The target is the abasic site processing protein: MPGRLFLTAPIPALAAELGVPAAGLADEPPRANIAPGQQIVTLTEAGLVPMRWGIVPVGRVNARGRPVMEMLVNARSETVFDKSAFAGTGRAVVPVNGWYEWTGEKRRKTAWRIAPVGGGFLYFAAITDLWQAPGGMQVAQVATLTCPPNGDVGPVHHRMGVLLARKDIQTWLTSGEEAVRPLMRPWPDGRLQVTQAGDVDWSAP

The starting binder is a nanobody, numbered sequentially along its chain: QVQLVESGGALVQPGGSLRLSCAASGFSISGMIVRWYRQAPGKEREWVAGMSPDGDYISYEDSVKGRFTISRDDARNTVYLQMNSLKPEDTAVYYCNVTGKESYWGQGTQVTVSS

Co-folded model of the target and the binder:
Amino acid sequence: MPGRLFLTAPIPALAAELGVPAAGLADEPPRANIAPGQQIVTLTEAGLVPMRWGIVPVGRVNARGRPVMEMLVNARSETVFDKSAFAGTGRAVVPVNGWYEWTGEKRRKTAWRIAPVGGGFLYFAAITDLWQAPGGMQVAQVATLTCPPNGDVGPVHHRMGVLLARKDIQTWLTSGEEAVRPLMRPWPDGRLQVTQAGDVDWSAP
Amino acid sequence: QVQLVESGGALVQPGGSLRLSCAASGFSISGMIVRWYRQAPGKEREWVAGMSPDGDYISYEDSVKGRFTISRDDARNTVYLQMNSLKPEDTAVYYCNVTGKESYWGQGTQVTVSS
Repeated sequence: MPGRLFLTAPIPALAAELGVPAAGLADEPPRANIAPGQQIVTLTEAGLVPMRWGIVPVGRVNARGRPVMEMLVNARSETVFDKSAFAGTGRAVVPVNGWYEWTGEKRRKTAWRIAPVGGGFLYFAAITDLWQAPGGMQVAQVATLTCPPNGDVGPVHHRMGVLLARKDIQTWLTSGEEAVRPLMRPWPDGRLQVTQAGDVDWSAP
Repeated sequence: QVQLVESGGALVQPGGSLRLSCAASGFSISGMIVRWYRQAPGKEREWVAGMSPDGDYISYEDSVKGRFTISRDDARNTVYLQMNSLKPEDTAVYYCNVTGKESYWGQGTQVTVSS
């Protein structure tokens, strides 16, 4: 499942493709290594906004009855609308140029870059929530949705992100749960390229 | 010189079996993703099966699940496709693909399933 993203194209190019303003994000630098907990470019009905990648579920407690502060970067599309941990969340889109997956043994992992054939953008289906952090600050949070892999991704991981066609973005953002449920399916085979990612500095932000 | 060469394609009757081979030369398949594709006359190339570099993730197109088995022998630098319970709709040119930093394709081997 997606745990590391990249968005290296200029935000004005992304904004033009989506038909929305770049707003305060126009000068965002290229990002080859986007990690959980970082601010990421997110599309909502209100346009492009930054959000923290990872949702802290409200009302969740551990076995001792204490609040769980654990951050979830992904939610399974098969159950997202049925779990109380995600009740009241909104919908969003996380645009990227692609993401990374790893294979191999824990000390000899190979990184794989997953990107659209021919270049351009991918659009992860996502959910959002507003979390009140300790100290009273509100944090806009986003989590990407996952589904079973297609033939492109299956050789490197048993899950993939739910990818939306450009034409389905408005429906995803604005329609009811039953109308969007059919959009939560694996991306069609043959549209993603998966190649070794030997040129990324994983220690850099 | 870098090459992938598929072999083992033949004419078989429905219900029959074939084993395809894809031999690599000029590079090692170790550490690479391996896949099989097929292309029937007048149709687009479609994915059939895929396997991770270490064999941990294996996947199949729905119409071949339970009938086809992808395998790899990194010591022999060869990829295989065992095809059982063959049907006329399996008739196609079968292509091997191996991908690491670069992607390599073979020229294909013809499989024909006909009475």

None of these binders has been made or assayed; structures and binding effects alike are predictions.

The first round mutates Ile33 to Leu in the binder's CDR1, where isoleucine nestles against target Trp112, Pro155, Val156 and Val194. The variant loses predicted affinity and cannot be placed reliably on the target. Since the two side chains are isomers, this hydrophobic patch probably discriminates by shape.

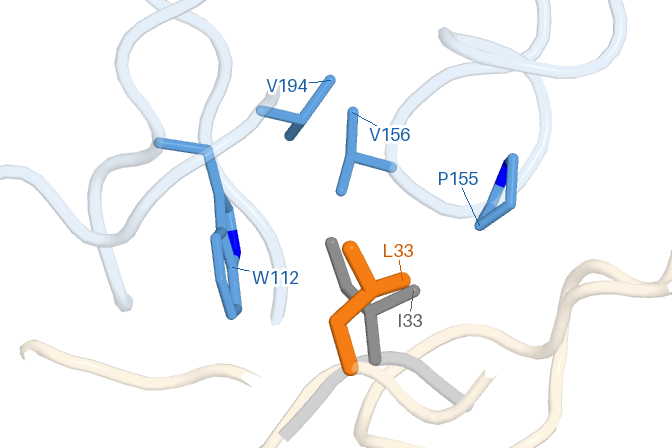
Ile33 to Leu beside Trp112, Pro155, Val156 and Val194, with the old side chain gray, the new one orange and target residues blue. Here and below, any dashes link polar atoms that lie close in one sampled model; only those that persist from model to model count as bonds in the text.

Round two combines Ser52 to Ala in CDR2 with Ser103 to Pro in CDR3. Ser52 rests against target Pro155, while Ser103 has no lasting contact. This binder is predicted to outperform the starting design and becomes the baseline. Ala52 only grazes Pro155, and Pro103 has no steady partner, so the contacts neither explain the gain nor single out either mutation.

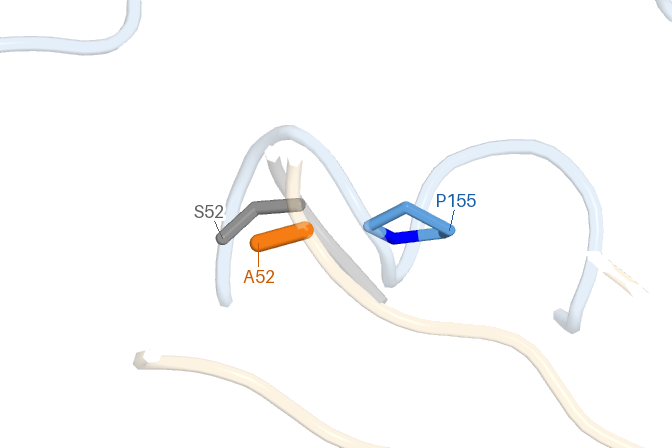
Ser52 to Ala beside target Pro155.

Next comes Ser30 to Arg, at a CDR1 position with no persistent target contact. Following the mutation, the complex shows essentially unchanged predicted binding, and Ser30 stays. Although binder Ala52 settles against target Pro155, the arginine finds no partner, which may be why it matters little.

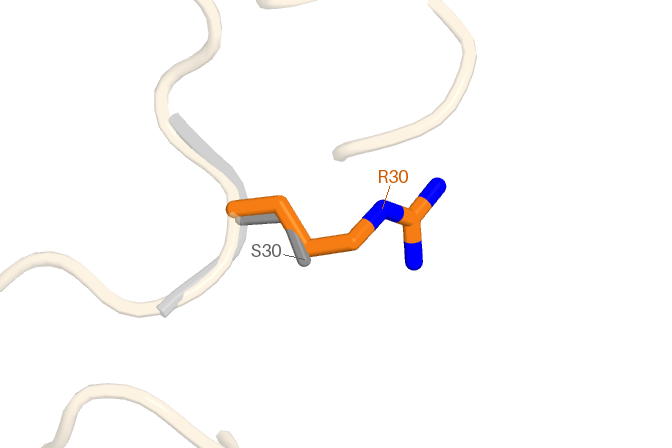
Ser30 to Arg, with no target residue near enough to draw.

Round four pairs Ala52 to Ile with Gly100 to Asn. Ala52 brushes target Pro155, and Gly100, in CDR3, shares a backbone-to-backbone hydrogen bond with target Gln196. As a variant of the baseline, this is expected to be a far weaker binder. No dependable pose emerges. Added bulk may crowd either site, but the two effects cannot be separated.

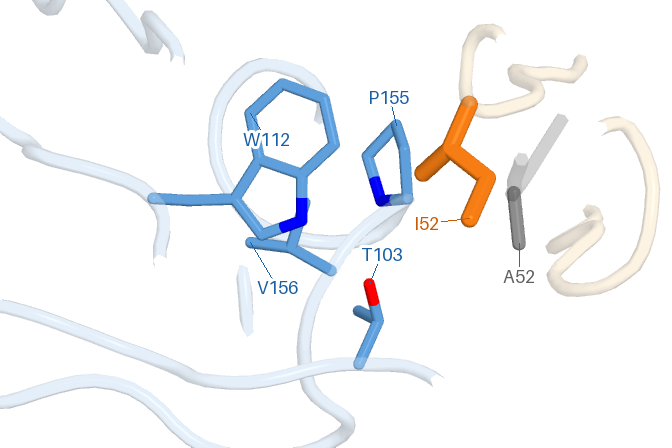
Ala52 to Ile among target Thr103, Trp112, Pro155 and Val156.

Round five introduces Gly31 to Asp in CDR1 and Gly50 to Asp in CDR2. The Gly31 backbone hydrogen-bonds to target Gln196, and Gly50 lightly touches target Pro155. With this pair, computed binding goes down sharply, and the bound arrangement becomes uncertain. Either site may lack room for a carboxylate, which is also costly to strip of water.

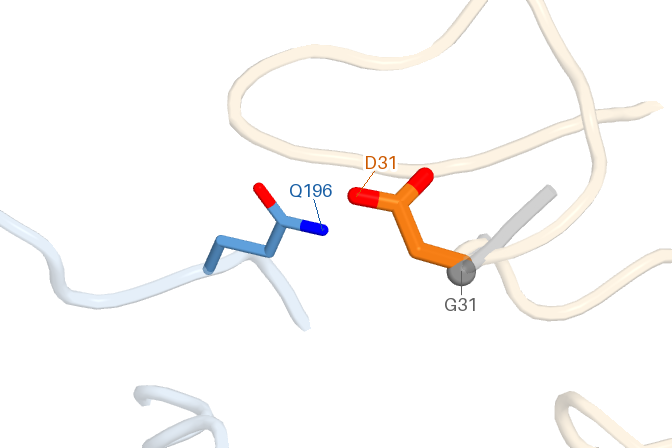
Gly31 to Asp near target Gln196, with the variant laid onto the earlier design's pose.

Round six mutates Arg35 to Tyr in CDR1, where arginine hydrogen-bonds to the target backbone at Gly151 and Asp152. The variant gains a great deal of predicted affinity and becomes the baseline. Tyrosine keeps the bond to Asp152 while lying against that residue and Pro155. Elsewhere, binder Ala52 closes onto Pro155, and binder Thr99 trades contact with target Thr195 for a hydrogen bond to the Val194 backbone. The likely advantage is a side chain that offers both a polar tip and a rigid packing surface.

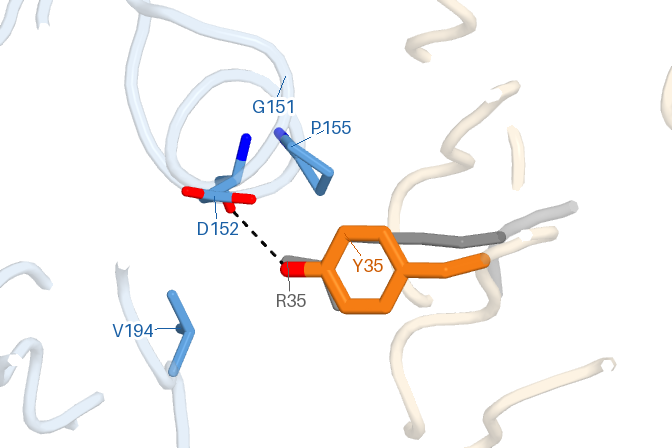
Arg35 to Tyr among target Gly151, Asp152, Pro155 and Val194.

Thr99 to Arg then replaces the CDR3 residue bonded to the backbone of target Val194. The binder carrying it is predicted to underperform the baseline by a wide margin. It has no well-defined pose, suggesting that arginine is too long for a site where a short hydroxyl side chain reaches the target strand.

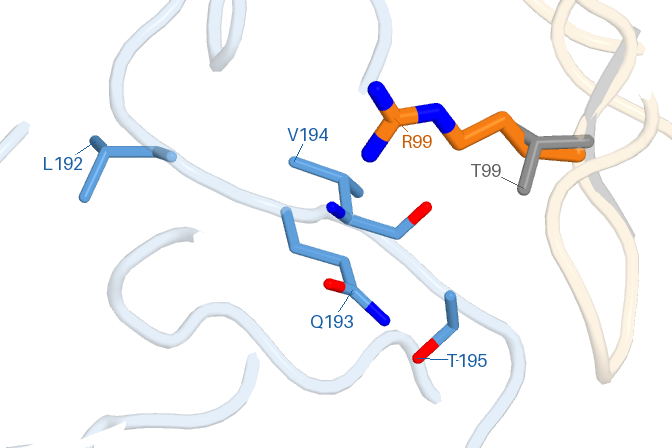
Thr99 to Arg alongside target Leu192, Gln193, Val194 and Thr195.

Round eight changes Lys101 to Glu in CDR3, where lysine now only skims target Thr195 and Gln196. Following the mutation, the complex shows severely impaired predicted binding and no reliable geometry. Charge reversal may be responsible, but such light contacts do not explain so large a loss.

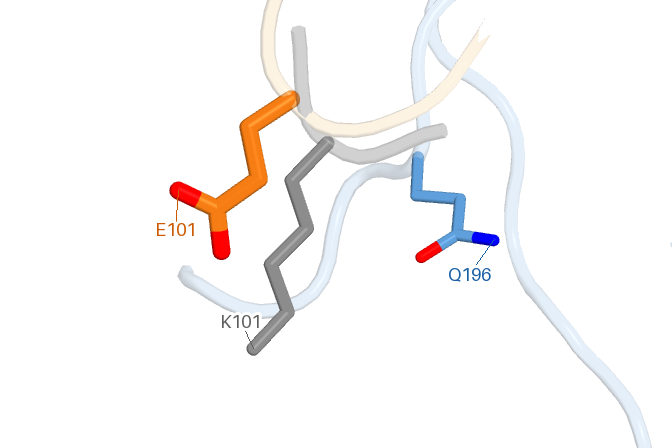
Lys101 to Glu near target Gln196, with the variant superimposed on the earlier design's pose.

Round nine, Thr99 to Ser, returns to the residue that hydrogen-bonds to target Val194. This variant is modelled as a stronger binder and is carried forward. Serine preserves the bond to the target backbone, so the hydroxyl appears to be the useful part, and threonine's methyl group may hinder the fit.

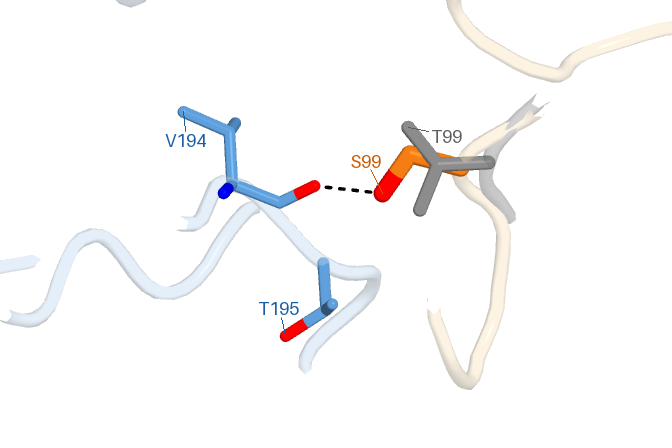
Thr99 to Ser beside target Val194 and Thr195.

Round ten makes the mutation Ile33 to Phe, at the contact with target Trp112, Pro155, Val156 and Val194. Here predicted binding falls steeply, and no trustworthy pose remains. Taken with the leucine result, this suggests that the patch suits isoleucine's branched shape and accommodates a broad ring poorly.

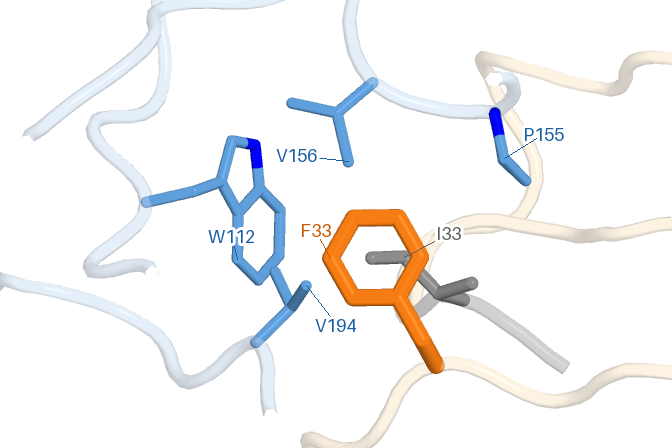
Ile33 to Phe among target Trp112, Pro155, Val156 and Val194.

Next, Tyr35 to Ile replaces the ring that leans on target Asp152 and bonds to its backbone. The variant suffers a large loss of predicted affinity, and its placement is unresolved. Isoleucine is shorter than both tyrosine and arginine and has no side-chain donor, so it probably leaves this target loop unengaged.

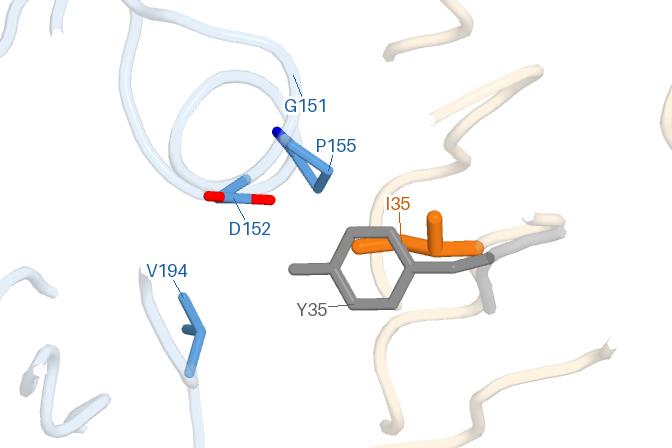
Tyr35 to Ile near target Gly151, Asp152, Pro155 and Val194.

Round twelve joins Asp56 to Ser with Ile58 to Thr, at CDR2 positions that make no sustained target contact. The binder carrying both is predicted to outperform the baseline and replaces it. Neither new residue engages the target steadily, so the contacts leave the gain unexplained. Altered charge or loop conformation could contribute, through either mutation or both.

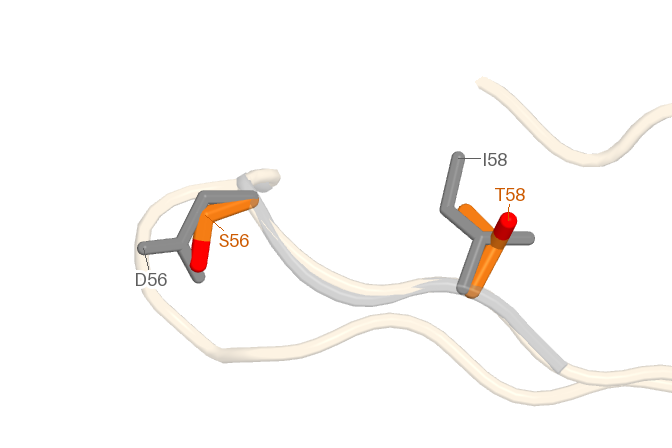
Asp56 to Ser and Ile58 to Thr, with no target residue close enough to draw.

Gly100 to Ala follows, at the binder's backbone pairing with target Gln196. After this mutation, the complex shows impaired computed binding. Alanine maintains the pairing, but binder Gly31 loses its own bond to Gln196. Even a methyl group seems to disturb the way the two loops share this residue.

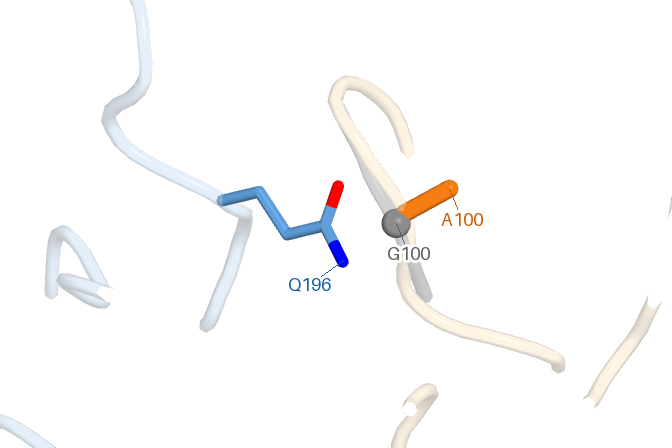
Gly100 to Ala beside target Gln196.

Round fourteen mutates Gly31 to Thr, altering the other glycine whose backbone bonds to target Gln196. Relative to the baseline, this is expected to be a weaker binder. The hydrogen bond survives, so the contacts offer no clear cause; glycine's small size or conformational freedom may matter.

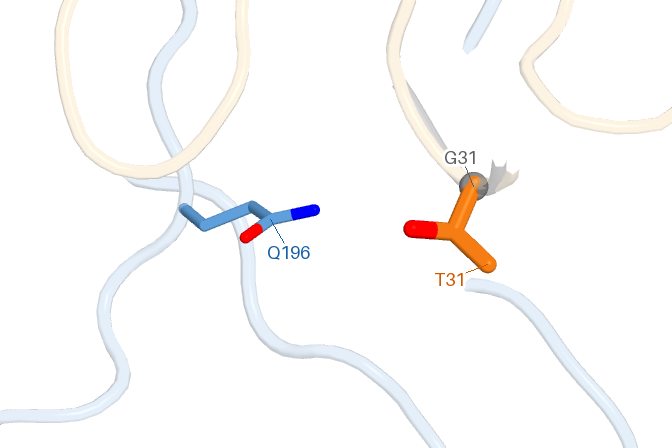
Gly31 to Thr beside target Gln196.

Round fifteen changes Pro103 to Ile, at a CDR3 position that by now rests against target Gln193. Predicted binding stays about level, and proline is retained. Isoleucine reaches both Gln193 and Thr195, and the backbone of binder Lys101 gains a hydrogen bond to target Gln196. Extra contacts evidently need not bring a net benefit.

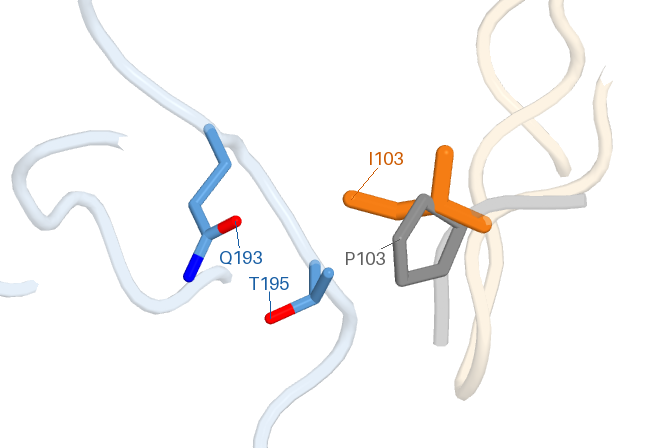
Pro103 to Ile beside target Gln193 and Thr195.

Round sixteen, Gly100 to Arg, revisits the backbone pairing with target Gln196. The variant loses predicted affinity heavily. As with alanine, the pairing persists while the bond from binder Gly31 disappears. The greater penalty for the larger, charged residue is consistent with a site that has little room for a side chain.

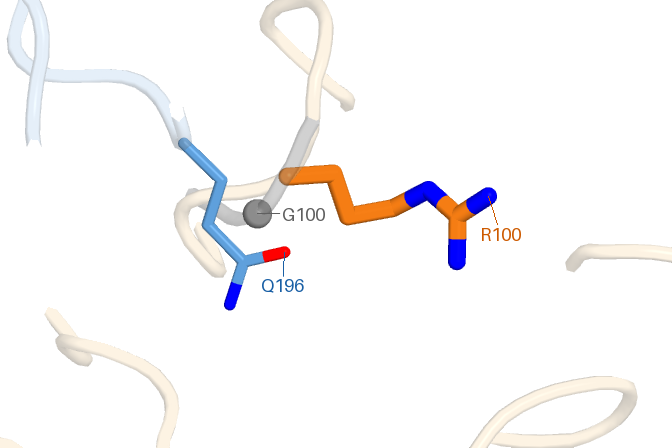
Gly100 to Arg beside target Gln196.

The best design is the baseline from round twelve, which is predicted to bind far better than the starting nanobody and has a confidently modelled interface. It carries Arg35 to Tyr, Ser52 to Ala, Asp56 to Ser, Ile58 to Thr, Thr99 to Ser and Ser103 to Pro.

Its sequence is: QVQLVESGGALVQPGGSLRLSCAASGFSISGMIVYWYRQAPGKEREWVAGMAPDGSYTSYEDSVKGRFTISRDDARNTVYLQMNSLKPEDTAVYYCNVSGKEPYWGQGTQVTVSS

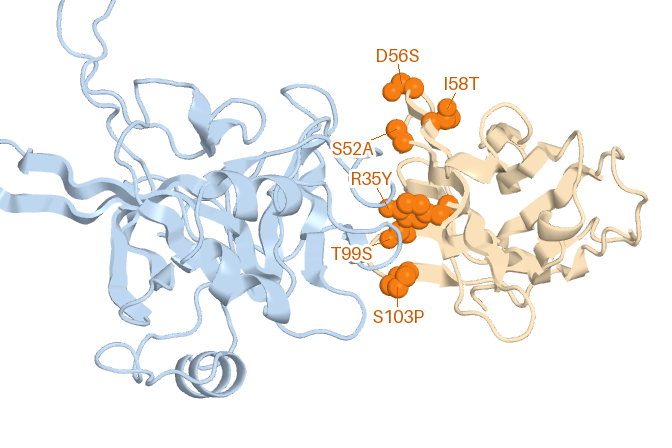
The whole final complex, with the target pale blue, the binder pale orange and side chains that differ from the start as orange spheres.

Against this target, the predictions favor close packing around the Pro155 loop together with hydrogen bonds along the strand from Val194 to Gln196. On the binder, they prefer isoleucine at 33 for the hydrophobic patch, tyrosine at 35 to bond to and cover target Asp152, and a small hydroxyl side chain, best serine, at 99. Glycines at 31 and 100 let both backbones reach target Gln196. Binder Trp47, Pro53 and Tyr57 add packing but are never varied. Ala52, Ser56, Thr58 and Pro103 are favored only as members of pairs, and positions 30 and 103 each tolerate a quite different residue.

The predictions disfavor reshaping or enlarging binder Ile33, placing a short nonpolar residue at 35 or arginine at 99, adding side chains at 31 or 100, and reversing the charge of Lys101. They appear to reward precise fit and well-placed hydrogen bonds more than added bulk.